Fitting a helical minibinder to an ABM domain-containing protein

The site on this target, an ABM domain-containing protein from Actinomycetota, poses a problem of mixed chemistry. Alanine, methionine, proline and phenylalanine lie among amides and acids, so a binder must cover nonpolar surface without stranding polar groups away from water.

Target sequence: MAGFVQIIEMKTSRYDEVDKLTDEWRAQTQGRRATGRAMVTKDRDTPNTYVVVVEFPSHEAAMKNNDLPETAQFAEQMAKLCDAPPTFRNLDLEKVESD

Starting minibinder, 94 residues: SELEEALEKMDPKELKKALGGAMAALAFLFQFYSQKIERAIEEGASEEEARKIVREYRKAARDIIKRYFRIKAALAEKNGVEFDLEEELDLVDQ

In silico complex, binder last:
Amino acid sequence: MAGFVQIIEMKTSRYDEVDKLTDEWRAQTQGRRATGRAMVTKDRDTPNTYVVVVEFPSHEAAMKNNDLPETAQFAEQMAKLCDAPPTFRNLDLEKVESD
Amino acid sequence: SELEEALEKMDPKELKKALGGAMAALAFLFQFYSQKIERAIEEGASEEEARKIVREYRKAARDIIKRYFRIKAALAEKNGVEFDLEEELDLVDQ
């Protein structure tokens, strides 16, 4: 498998704070993350629901990214901004098609 | 405590959100530690190293679960429902 994708669904009424916290974490970890593109989406049908799609070069890269000491603090602070437990999908990339 | 004082000031809607936050903390913790253990196994971690990671998880999880029950007790009080907080906290410490 050449790639890995993590999908995170979270419920929050405080997205502006989530966004700021994420920016701070990205600044703290600059140059030490093994990540590709990250897309933050807002669910059009379900209020206060966001789906984040994070691309990694591999599952190993995703696991190592979580080992950064700043990530544990980031997760703890993010949990305080959530209104319900998030869900996680850990997905092996099988195929990419584009038009 | 500071937590209990804060919870007493919350209305039921705020308490339900706080309960969701505690559940979110558990979800993040589980995801983090499950990946940490998987990586340790892949890298050939000893039984002792793996047990250390599990103990860290259990300690952090216990703290969050206690916070969850304190929030539930505060919500129960607002709703006039009985909830034996001390019994639940004792079970968590076992």
């Amino acid at each position: 498998m050449a790639g890995f994708v993590q999908i995170i669904e979270m419920k929050t009424s405080r997205y502006d704070e989530v966004d700021k916290l994420t920016d701070e974490w990205r600044a703290q970890t600059q140059g030490r993350r093994a990540t590709g593109r990250a897309m933050v989406t807002k669910d059009r049908d379900t209020p206060n629901t966001y789906v984040v799609v994070v691309e990694f070069p591999s599952h190993e890269a995703a696991m190592k990214n979580n080992d950064l000491p700043e990530t544990a603090q980031f997760a703890e602070q993010m949990a305080k901004l959530c209104d319900a437990p998030p869900t996680f999908r850990n997905l092996d990339l099988e195929k990419v098609e584009s038009d | 405590s500071e937590l209990e004082e804060a919870l007493e000031k919350m209305d039921p809607k705020e308490l339900k959100k706080a309960l969701g936050g505690a559940m979110a903390a558990l979800a993040f913790l589980f995801q983090f530690y499950s990946q940490k253990i998987e990586r340790a196994i892949e890298e050939g971690a000893s039984e002792e190293e793996a047990r250390k990671i599990v103990r860290e998880y259990r300690k952090a999880a216990r703290d969050i679960i206690k916070r969850y029950f304190r929030i539930k007790a505060a919500l129960a009080e607002k709703n006039g429902v009985e909830f034996d907080l001390e019994e639940e906290l004792d079970l968590v410490d076992q």

All structures and outcomes here are computed predictions, with no laboratory measurement behind them. The binder initially docks through its second helix, with M23, A24, A27, F28, Q31, F32 and R39 meeting the target. Each candidate is made from the working design, the best so far, and compared with it. Replacements always refer to the binder.

1. Predicted affinity after F28P stands far below that of the starting design. The phenylalanine rests against target A75, M78, A79, P86 and F88, whereas the proline candidate has no reliable docking. Proline removes the aromatic ring and tends to disrupt helices, and either effect could be responsible.

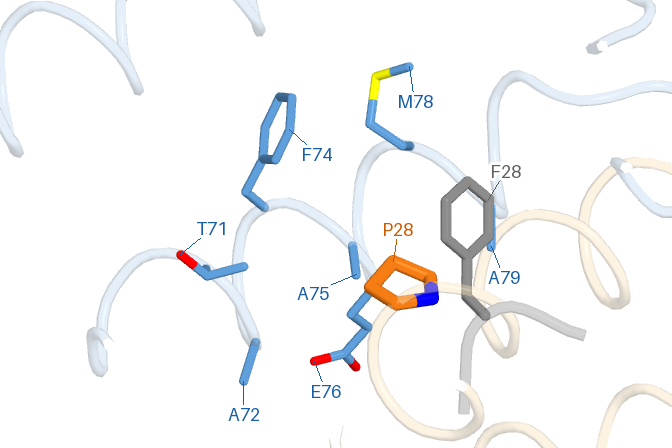
F28P is overlaid on the earlier pose, with the old side chain gray, the new one orange and target residues, including A75, M78 and A79, blue. Each close-up shows one of several predicted models, with close polar atoms joined by dashes; a bond that most other predictions lack is treated as absent in the text.

2. Binding is modelled for A25V, which hurts it. The alanine only grazes target A79, and with valine the binder's placement becomes uncertain. A branched side chain may fit poorly here or make the helix less stable.

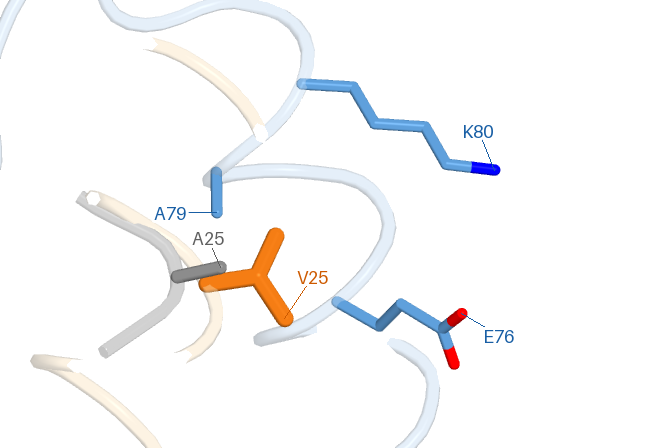
A25V is shown beside target E76, A79 and K80.

3. For this binder, G21Y is predicted to hinder binding. Glycine makes marginal contact with target A79 and C82, and tyrosine yields no dependable complex. The rigid ring may be difficult to accommodate at this edge of the site.

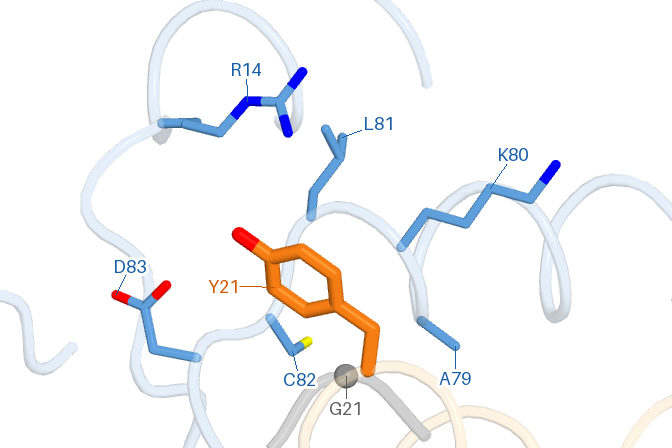
G21Y appears with target residues including A79, C82 and D83.

4. Computed affinity after Q31G falls far below that of the working design. The glutamine lies against target F88 and hydrogen-bonds to N90, but the glycine candidate cannot be placed with confidence. Both the missing side chain and a more flexible helix may contribute.

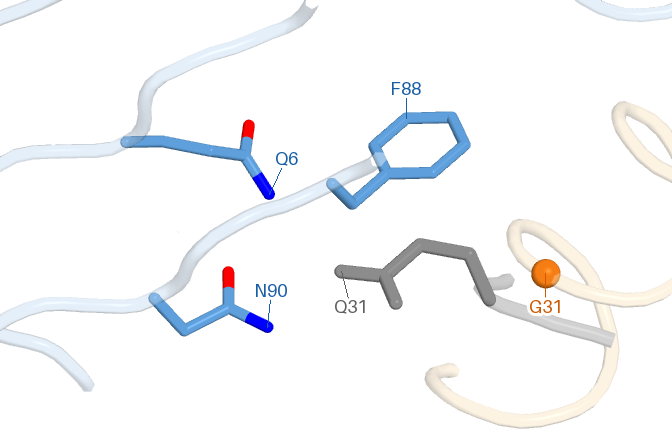
Q31G is drawn with target Q6, F88 and N90.

5. Binding is computed for R39Y, which helps it. Arginine contacts target M63 and forms a salt bridge with D67, while tyrosine lies against H59, E60 and M63. The pose shifts: binder A24 trades target A79 for A84 and P85, binder A25 settles against A79, and binder M23 and A27 lose P85 and P86, respectively. The ring may cover this helical patch better, although its effect cannot be separated from the shift. R39Y is carried forward.

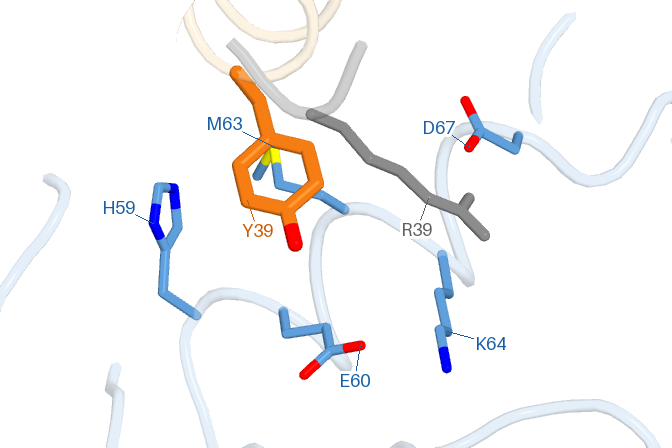
R39Y is shown with target H59, E60, M63, K64 and D67.

6. Q35I is expected to hinder binding. Glutamine hydrogen-bonds to target Q6 and N90; isoleucine instead contacts M63 and makes a backbone hydrogen bond with H59. Binder M23, A24, A25 and A27 also undo the contact changes that accompanied R39Y. The amide probably helps hold the helix against the target's strands in a way that a hydrocarbon cannot.

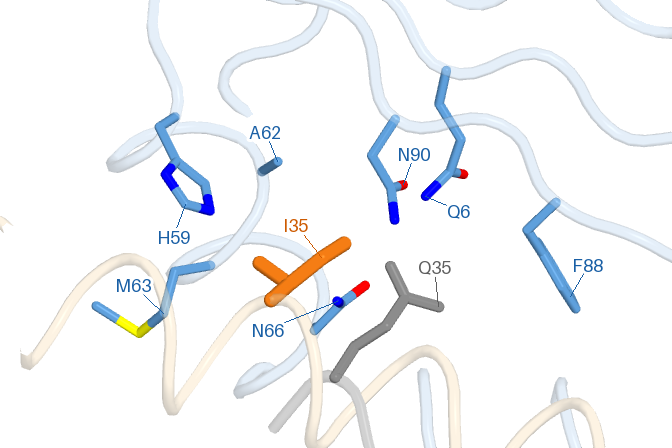
Q35I appears among target residues including Q6, H59, M63 and N90.

7. Modelled affinity after F32T stands below that of the working design. Phenylalanine spans target N66, T71, A72 and A75, whereas threonine scarcely reaches N66. The pose moves, with the same reversals around binder A24 as in the previous candidate. Threonine seems too small to cover this patch.

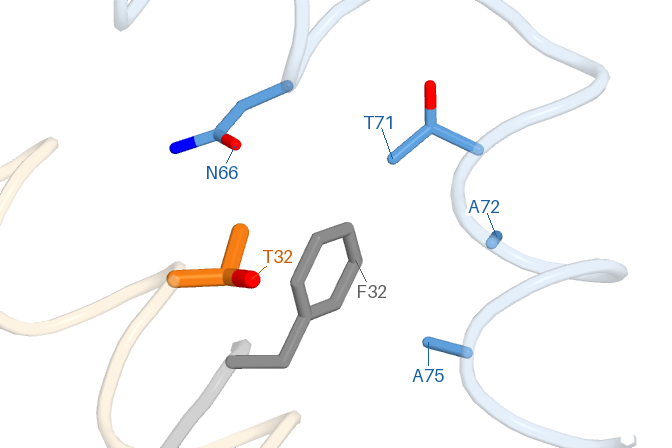
F32T is drawn against target N66, T71, A72 and A75.

8. Binding is predicted for F32Y, which hurts it greatly. The phenylalanine's fit against target N66, T71, A72 and A75 gives way to an uncertain docking. Since tyrosine adds only a hydroxyl, the ring tip may lack room or a suitable hydrogen-bond partner.

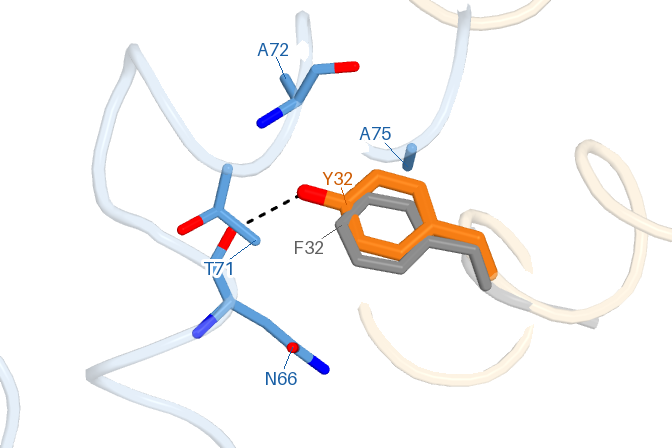
F32Y is shown with target N66, T71, A72 and A75.

9. Together, A25R and F32D strongly hinder predicted binding. In the working design the alanine meets target A79 and the phenylalanine covers the patch around A72; the candidate has no credible pose. Burying charge is a plausible cost, but neither replacement is tested alone.

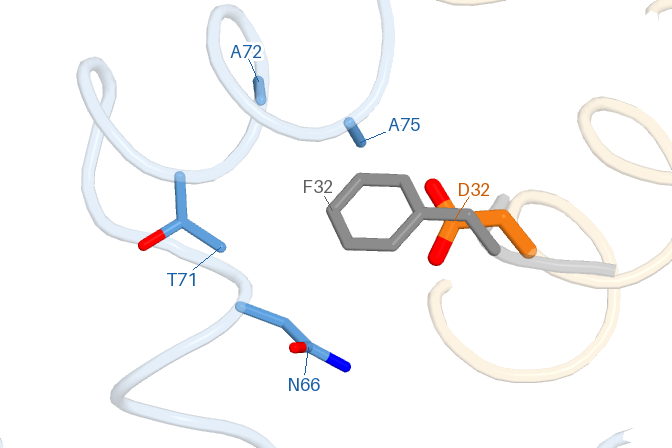
F32D is overlaid on the earlier pose beside target N66, T71, A72 and A75.

10. Expected affinity after L29Y lies far below that of the working design. Leucine sits against target E76 and A79, and tyrosine leaves the complex unresolved. The longer, stiffer side chain may not fit between the opposing helices.

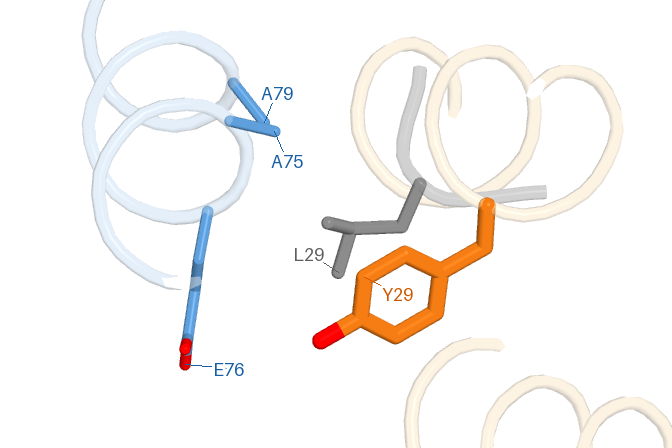
L29Y appears beside target A75, E76 and A79.

11. Binding is modelled for F28S, which weakens it sharply. The ring is surrounded by target A75, M78, A79, C82, P86 and F88, and no trustworthy pose emerges with serine. A small polar group presumably leaves this hydrophobic pocket unfilled.

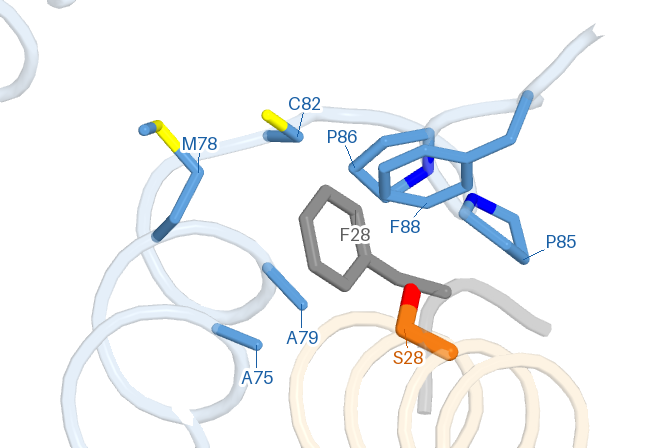
F28S is drawn with target residues including M78, P86 and F88.

12. For this binder, A24V is predicted to hinder binding severely. Alanine nestles against the target loop at C82, A84 and P85, while the valine candidate lacks a reliable placement. The approach may be too close to admit extra methyl groups.

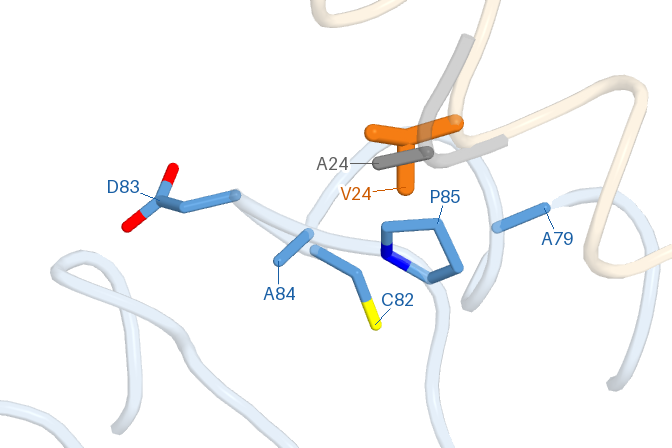
A24V is shown near target A79, C82, D83, A84 and P85.

13. Computed affinity after A24E with Y33H stands far below that of the working design. The alanine adjoins target C82, A84 and P85, and the tyrosine only brushes A72 and E76. With both replaced, docking is uncertain. Glutamate could crowd the loop, though a contribution from histidine cannot be excluded.

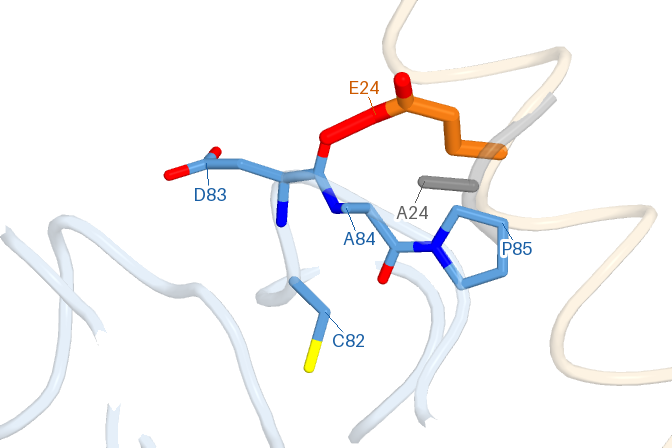
A24E appears with target C82, D83, A84 and P85.

14. Binding is computed for A24S, which hurts it greatly. Alanine's seat against target C82, A84 and P85 is replaced by no dependable arrangement. Serine is only slightly larger, suggesting that polarity or helix preference matters here as well as size.

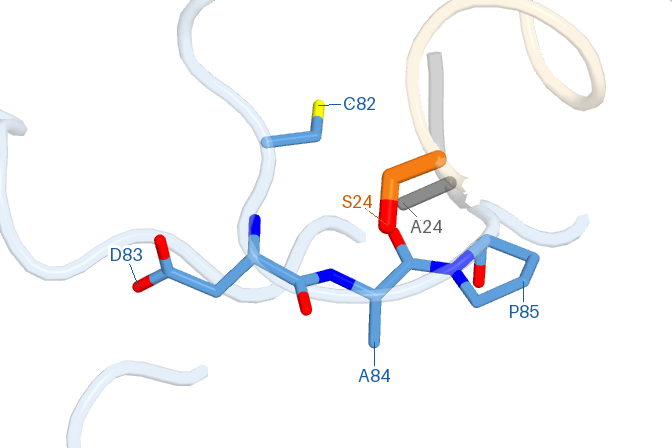
A24S is drawn beside target C82, D83, A84 and P85.

15. F28L strongly hinders modelled binding. Phenylalanine occupies the pocket between target M78 and F88, but leucine gives no convincing complex. Hydrophobicity alone appears insufficient: taken with proline and serine, this result points to the ring's size and flat shape.

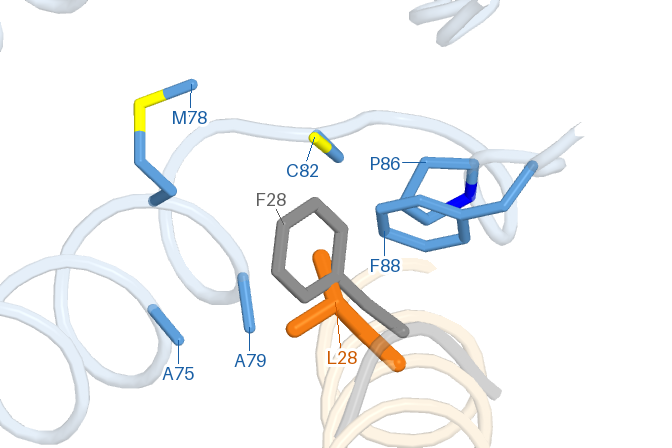
F28L is shown among target A75, M78, A79, C82, P86 and F88.

16. Predicted affinity after M23E with A50K stands above that of the working design. Neither position 23 nor position 50, in the binder's third helix, touches the target consistently before or after. The contacts do not explain the gain, and neither replacement can be credited alone. Both are carried forward.

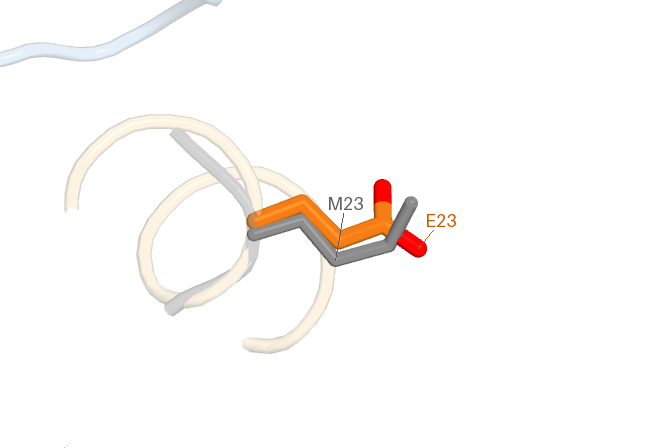
M23E is shown with no target residue near enough to draw.

17. Binding is modelled for Q31G with Q35N, which together hurt it severely. Binder Q31 now rests on target F88 and hydrogen-bonds to the backbone of P86 and F88, while binder Q35 bonds to target Q6. The candidate cannot be docked reliably. Q31G was very damaging alone in the starting design, so it may suffice here, leaving the effect of the shorter amide unknown.

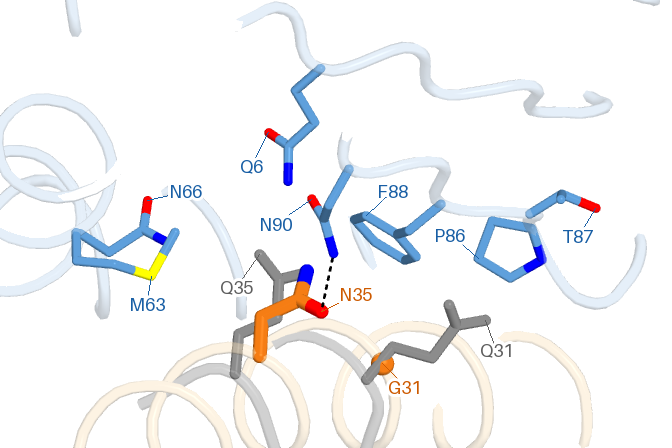
Q31G and Q35N appear with target residues including Q6, P86, F88 and N90.

18. For this binder, G21R is predicted to help binding. Where glycine hardly meets target C82, arginine lies along D83 and forms a salt bridge with it, although binder K36 loses its packing against target N66. Unlike the tyrosine tried earlier, arginine offers flexibility and a complementary charge, which probably suit this acidic loop. G21R is kept.

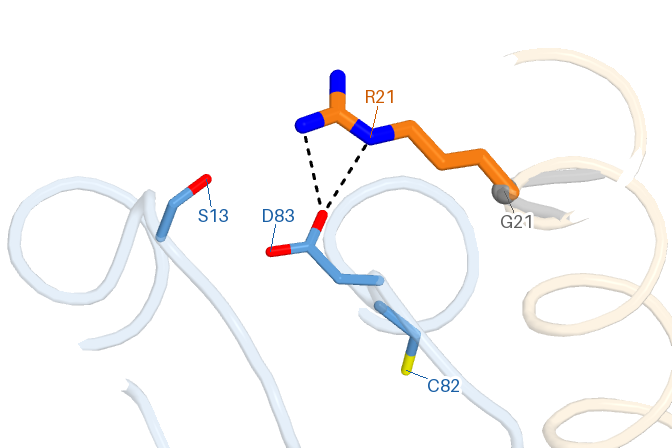
G21R is drawn with target S13, C82 and D83.

The best design overall combines G21R, M23E, R39Y and A50K. Its predicted binding is far better than that of the starting design, and its interface is modelled with confidence.

Final sequence: SELEEALEKMDPKELKKALGRAEAALAFLFQFYSQKIEYAIEEGASEEEKRKIVREYRKAARDIIKRYFRIKAALAEKNGVEFDLEEELDLVDQ

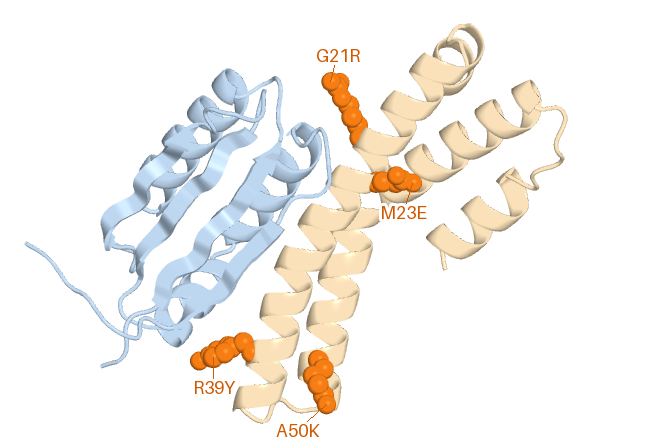
The final complex shows the target in pale blue, the binder in pale orange and side chains differing from the start as orange spheres.

Against this target, the predictions favor a helix with a closely fitted nonpolar center. Binder F28 fills the pocket around target M78 and F88, binder F32 covers the patch around A72, and binder L29 meets E76 and A79. Alanine is preferred at binder positions 24 and 25, where space appears limited.

Around that center, they favor glutamines at binder positions 31 and 35, facing target F88, Q6 and N90. The ends of the interface suit tyrosine at 39, against target H59 and M63, and arginine at 21, paired with target D83. M23E and A50K are supported only as a pair, for no evident structural reason.

The predictions argue against proline at binder position 28, glycine at 31, isoleucine at 35, valine at 24 or 25, tyrosine at 21 or 29, and smaller substitutes for either phenylalanine. Even the seemingly conservative A24S, F28L and F32Y carry large computed penalties, so the center appears to require a close match in both shape and polarity.